# Fitting a Helical Minibinder to a LuxR Family Regulator

The site on this LuxR family transcriptional regulator poses a problem of mixed chemistry. Hydrophobic side chains lie among serines, threonines, charged residues and exposed backbone. A binder has to cover the nonpolar patches while offering partners to any polar groups it shields from water.

Target sequence: MNRRKELQEQYKEIKIEAGIYEVRNLPEQKVWVTSTPNLRTINGSLFSLEMGSFIHRELQADWTRLGKDQFEVNILEVLKPLENPYERIKDKLQDKEEEWIERFRSEGMNLYLPLQKNTSV

Starting binder sequence: MSLEAEAMIALFGERYVQFQLVLFWEFIKSGGDSPEDVQRIADRLERAFREYFVKTMRGLGVSNAEEVFRELMAEIKRAQ

The binder has 80 residues. Its first helix supplies most of the contacts, reaching from target F47 to target K90, E97 and K117, while its second helix meets target F47, E50, M51 and V121. Each round compares one mutation with the current lead, the best design so far. All structures and outcomes here are predictions from a structural model, plausible but untested by experiment.

## Round 1: F19->N

With F19->N, the design comes out far behind the start in the prediction. Binder F19, on the first helix, lies against target G44, S48 and F54, whereas the asparagine variant cannot be placed reliably. A small polar amide is probably a poor substitute for the ring's broad surface.

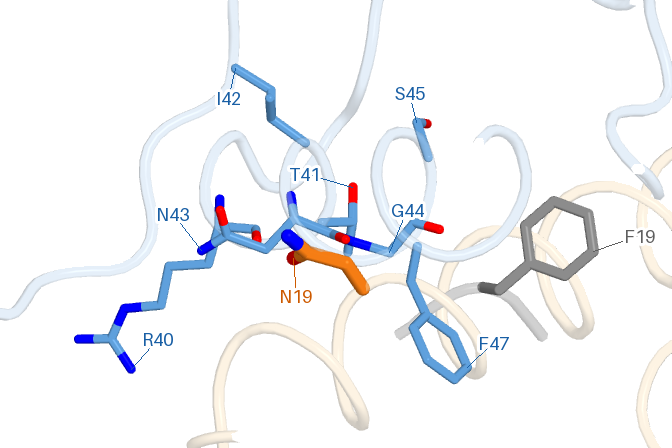
F19->N laid onto the earlier pose, with the old side chain gray, the new one orange and target residues, including G44, S45 and F47, blue. Each close-up shows one of several predicted models, with close polar atoms joined by dashes; only those that persist from model to model count as bonds in the text.

## Round 2: W25->M

The mutation W25->M makes the modelled interface deteriorate sharply. This first-helix tryptophan hydrogen bonds to target S35 and its backbone, and rests against target T36, P37, K90 and L93. With methionine, no dependable binding arrangement emerges, suggesting that hydrophobicity cannot replace the indole's shape and hydrogen-bond donor.

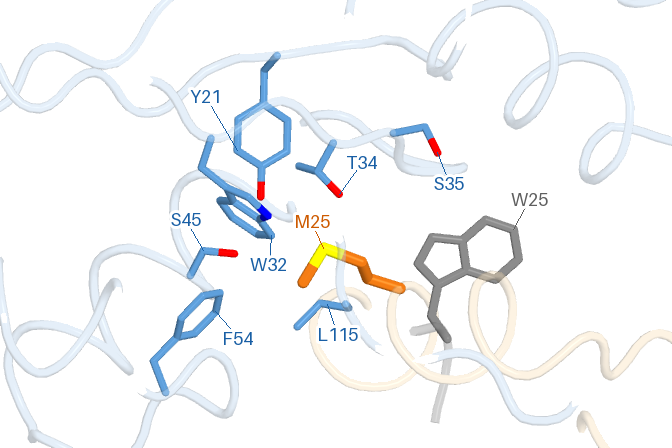
W25->M with target W32, T34 and S35 among the residues shown.

## Round 3: F49->I

On the second helix, F49->I comes out behind in the prediction. Isoleucine still touches target F47 and M51, but binder Q18 loses its hydrogen bond to the target G44 backbone, and binder F19 loses contact with target F54. The smaller, branched side chain may alter how the whole binder sits.

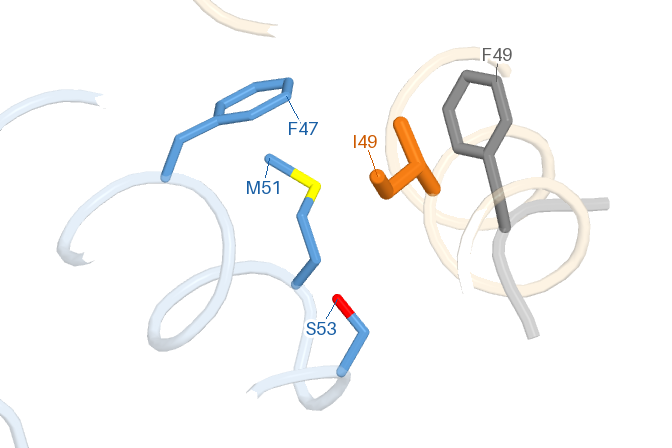
F49->I beside target F47, M51 and S53.

## Round 4: F12->W

The modelled interface deteriorates greatly with F12->W. Binder F12, on the first helix, leans on target F47, and the variant has no trustworthy placement. Tryptophan remains aromatic, so its extra bulk or different shape is the likely difficulty.

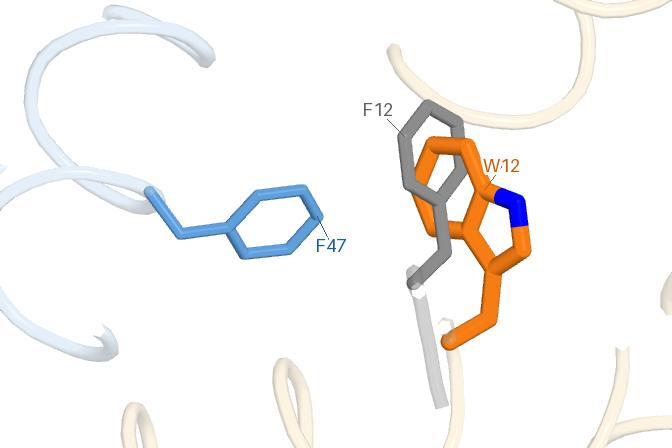
F12->W laid onto the earlier pose beside target F47.

## Round 5: W25->E

W25->E leaves the design far behind in the prediction. The model no longer settles on a complex. Glutamate presumably cannot reproduce the indole's packing against target P37 and L93, and it brings a charge that is costly to bury.

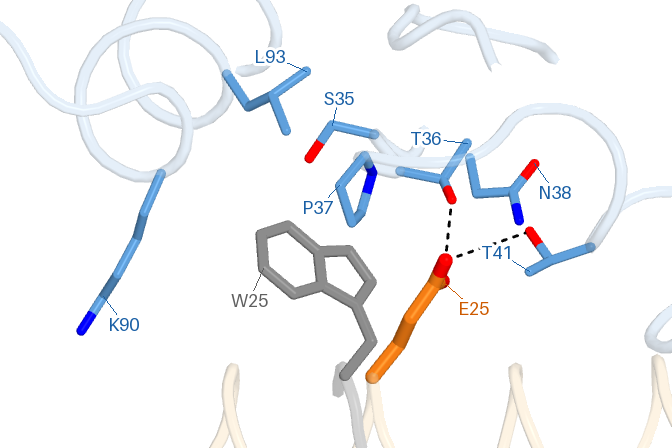
W25->E near target S35, P37, K90 and L93.

## Round 6: V22->S

After V22->S, the modelled interface deteriorates severely. Binder V22 sits on the first helix against target T41, and with serine the binder's position becomes uncertain. Although threonine is polar, it carries a methyl group, which may explain why a small hydrophobic partner suits it.

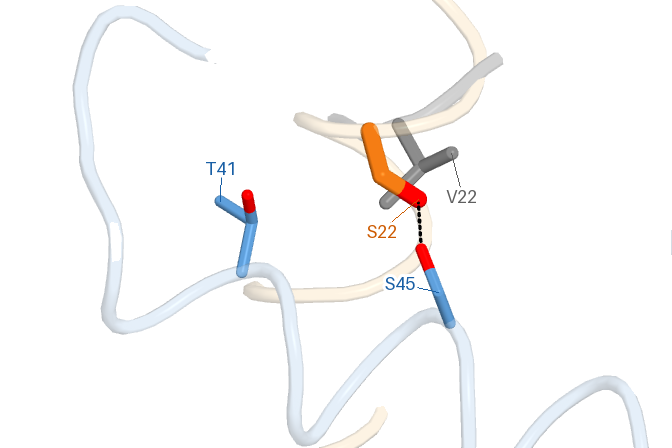
V22->S beside target T41 and S45.

## Round 7: G32->N

G32->N comes out ahead in the prediction, and this variant replaces the start as the current lead. Binder G32, in the loop after the first helix, makes no consistent target contact. Asparagine just grazes target K117 and N118. Its amide could suit this polar target loop, though such light contact does not fully explain the gain.

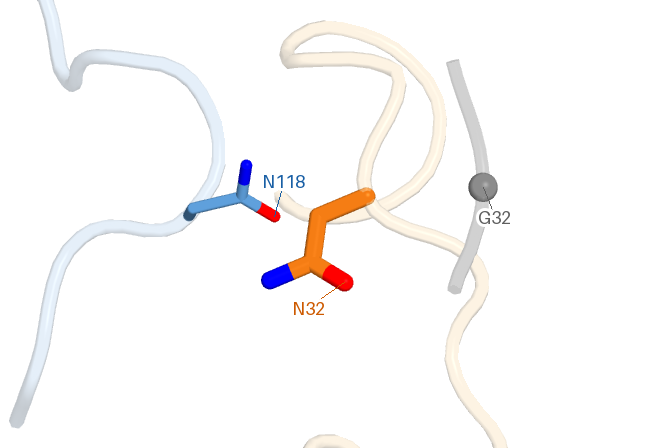
G32->N next to target N118.

## Round 8: I28->E

The prediction for I28->E is level with the current lead, so isoleucine stays. Both side chains reach from the first helix to target K90, and glutamate adds a salt bridge. Binder K29 also gains packing with target E97, and binder N32 engages target K117. The cost of stripping water from the charges may cancel these additions.

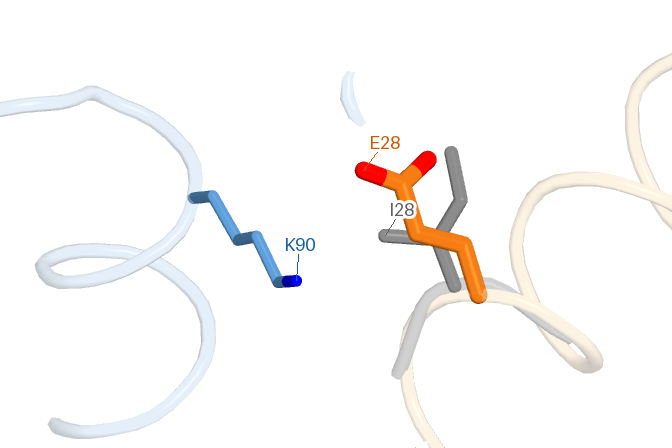
I28->E beside target K90.

## Round 9: K29->Q

With K29->Q, the design falls far behind in the prediction. Binder K29, on the first helix, hydrogen bonds to target T34 and forms a salt bridge with target E97. The variant yields no reliable complex. Glutamine can still donate hydrogen bonds, so lysine's charge or reach probably matters.

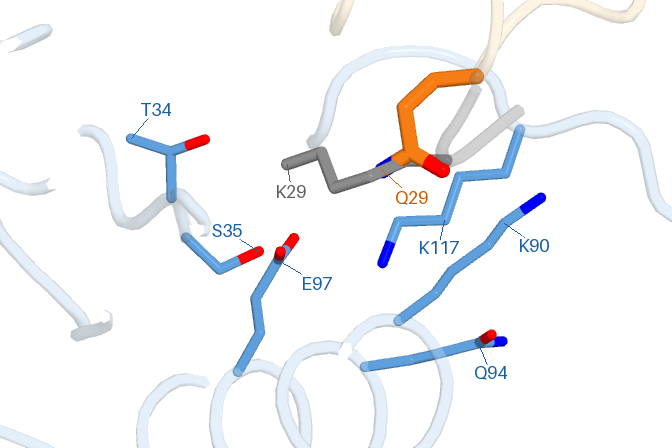
K29->Q near target T34, S35, Q94 and E97.

## Round 10: Q18->Y

Q18->Y leaves the modelled interface about as good as before and is not kept. In the current lead, this first-helix glutamine only brushes target R40, T41, N43 and G44. Tyrosine settles against target R40 and T41, but the closer packing brings no evident advantage.

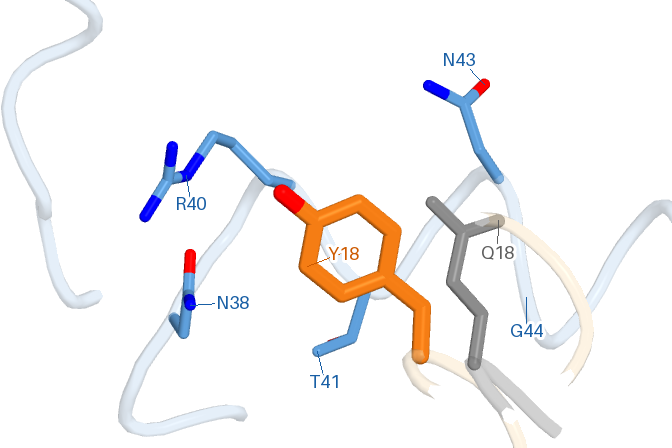
Q18->Y near target R40, T41, N43 and G44.

## Round 11: F27->L

The modelled interface improves with F27->L, which joins N32 in the current lead. Binder F27, on the first helix, has no persistent target partner, while leucine meets target I55, a plausible match of aliphatic surfaces.

Nearby contacts shift as well and may contribute. Binder E26 trades target L115 for target W32, binder S30 picks up target L115, and binder K29 gains a hydrogen bond to target S35. Binder W25 loses its packing with target T36.

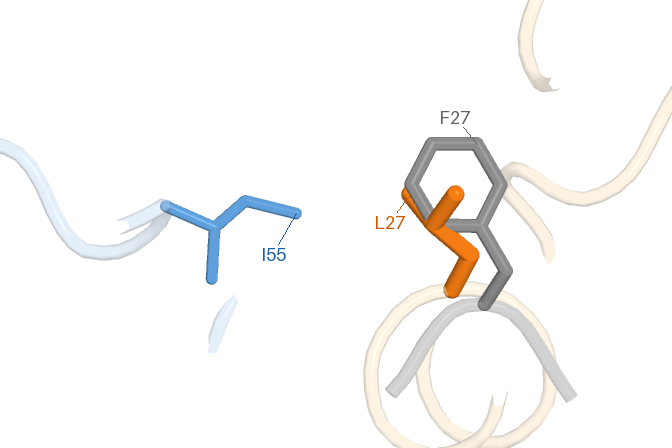
F27->L beside target I55.

## Round 12: F12->L

F12->L comes out behind the current lead in the prediction. Leucine keeps the contact with target F47, and binder W25 regains target T36, so lost partners do not account for the decline. Taken with the tryptophan result, this suggests that target F47 prefers a ring of phenylalanine's size.

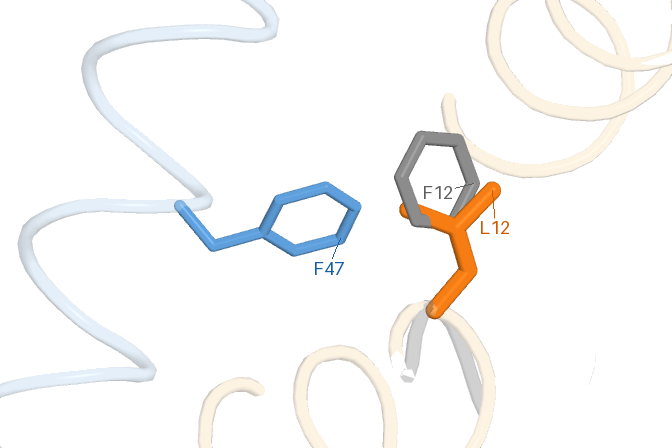
F12->L next to target F47.

## Round 13: F19->Y

The mutation F19->Y moves the design ahead in the prediction and is carried forward. Tyrosine preserves the packing with target G44, S48 and F54, adds target S45, and hydrogen bonds to the target I55 backbone, although binder N32 stops packing against target K117. The likely advantage is that tyrosine, unlike asparagine, supplies a polar group while retaining the ring.

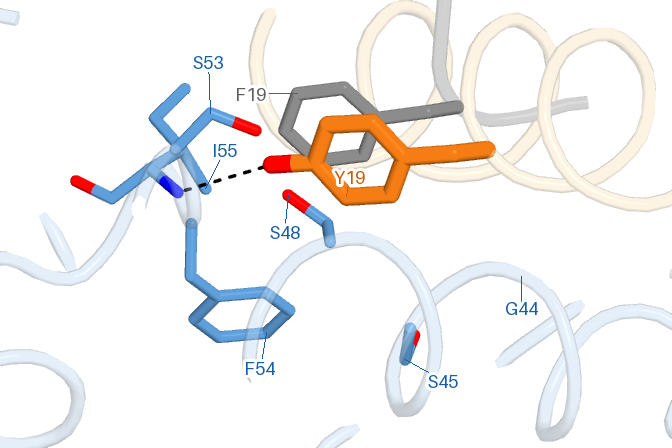
F19->Y among target G44, S45, S48, F54 and I55.

## Round 14: E14->Q

With E14->Q, the modelled interface holds steady, and the current lead stands. Neither residue at this first-helix position makes lasting contact with the target, which is probably why removing the charge matters little. Binder N32 recovers its packing with target K117, without clear benefit.

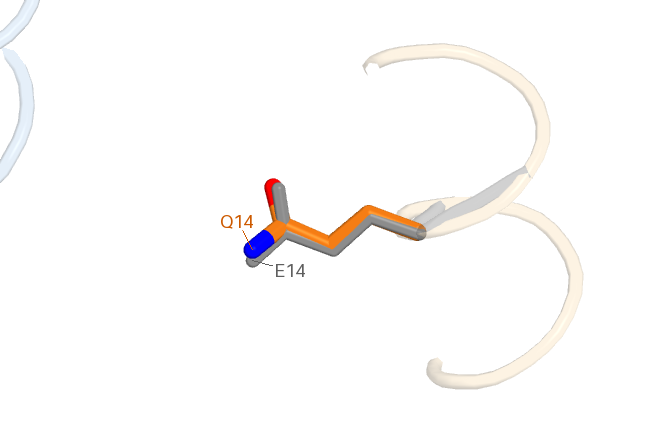
E14->Q with the old binder laid onto the new pose and no target residue close enough to draw.

## Round 15: E14->K

Reversing the charge with E14->K gives a near tie in the prediction, and glutamate remains. Lysine likewise finds no regular target partner. Hydrogen bonds from binder Q18 and R44 to the backbone of target G44 and V121, respectively, disappear, suggesting that neither is essential.

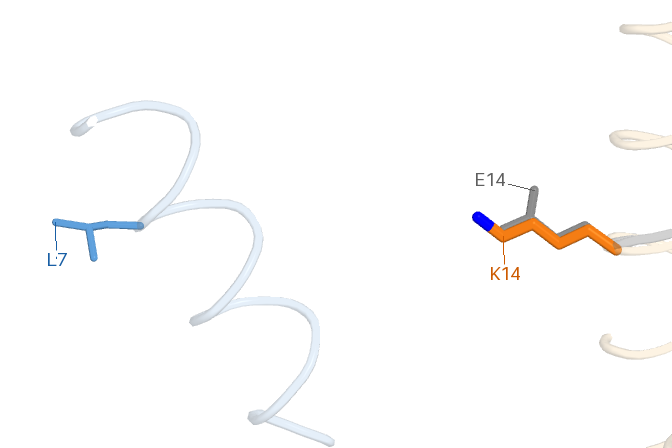
E14->K with target L7.

## Round 16: S30->I

S30->I comes out neither ahead nor behind in the prediction and is set aside. Both residues touch target L115 from the end of the first helix. Binder E26 gains contact with target L115, while binder N32 loses a hydrogen bond to the target Q116 backbone. These changes may offset each other.

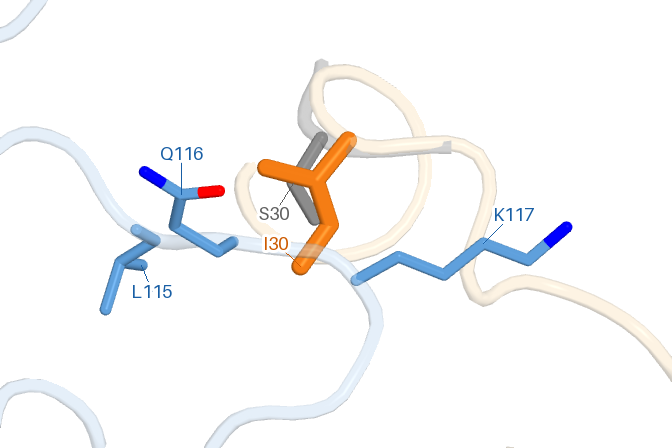
S30->I beside target L115, Q116 and K117.

## Round 17: L23->E

Under L23->E, the modelled interface deteriorates drastically. Binder L23, on the first helix, lies against target I55, and the glutamate variant finds no convincing fit. A carboxylate facing isoleucine would probably give up water without gaining a polar partner.

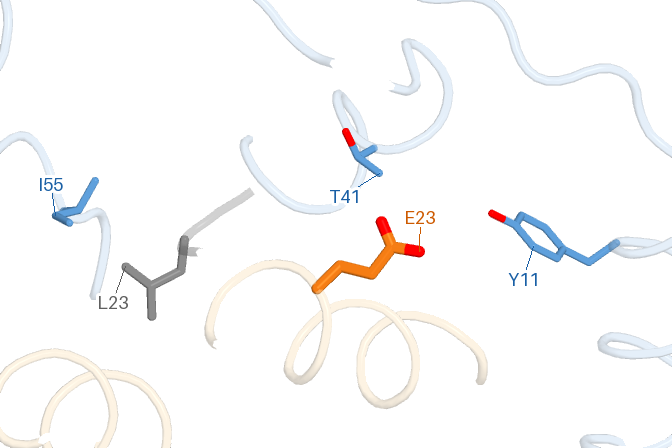
L23->E laid onto the earlier pose near target Y11, T41 and I55.

## Round 18: Q18->Y

Q18->Y, now in a binder carrying L27 and Y19, finishes roughly even in the prediction and is not adopted. Here glutamine touches target T41 and hydrogen bonds to the target G44 backbone. Tyrosine keeps the first contact and exchanges the bond for packing with target R40, apparently an equal trade.

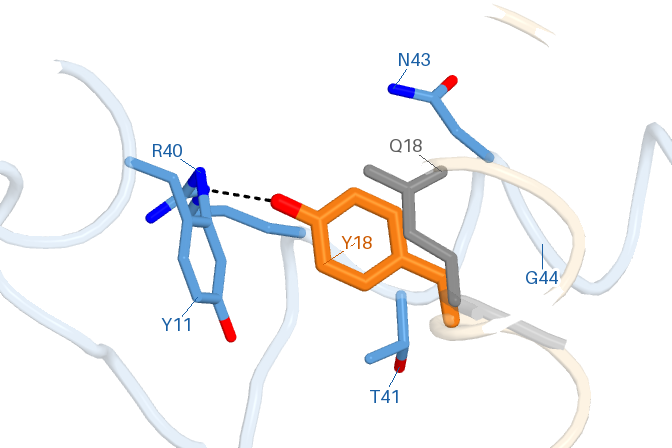
Q18->Y near target Y11, R40, T41 and G44.

## Round 19: Y52->V

The modelled interface deteriorates with Y52->V. Binder Y52, on the second helix, spans target F47 and M51, whereas valine reaches only the methionine. Binder R44 also loses its hydrogen bond to the target V121 backbone. Valine seems too short to cover this hydrophobic patch.

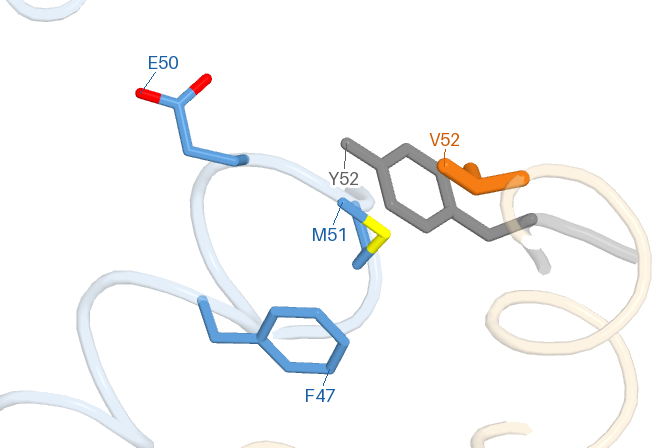
Y52->V beside target F47, E50 and M51.

## What the target wants from a binder

The best design is the one from round 13, which combines G32->N, F27->L and F19->Y. It comes out far ahead of the start in the prediction, and its interface is modelled with confidence.

Final binder sequence: MSLEAEAMIALFGERYVQYQLVLFWELIKSGNDSPEDVQRIADRLERAFREYFVKTMRGLGVSNAEEVFRELMAEIKRAQ

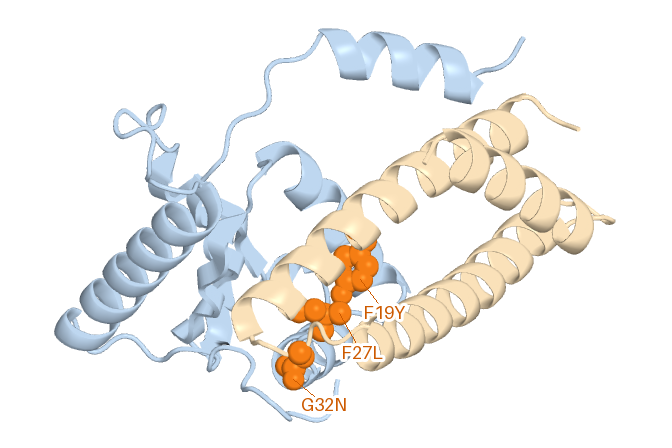
The whole final complex, with the target pale blue, the binder pale orange and side chains that differ from the start as orange spheres.

The predictions favor a first helix that combines packing with well-placed polar groups. Binder Y19 lays a ring over target G44, S48 and F54 and bonds to the target I55 backbone. Binder W25 similarly pairs broad packing with hydrogen bonding to target S35, and binder K29 presents a positive charge to target E97. Between them, binder V22 and L23 provide aliphatic partners for target T41 and I55.

Around target F47 and M51, the predictions favor aromatic side chains: binder F12, F49 and Y52. In the binder's loop they prefer N32, which in the final model hydrogen bonds to the backbone of target Q116 and N118. They also prefer leucine to phenylalanine at binder position 27, although its contact with target I55 does not persist in that model.

Binder positions 14, 18, 28 and 30 tolerate the mutations tried, and added contacts there bring no clear predicted gain. The changes to avoid in the binder are removing the rings at 12, 19, 25, 49 or 52, enlarging F12 to tryptophan, neutralizing K29, and putting serine at 22 or glutamate at 23 in place of a nonpolar side chain.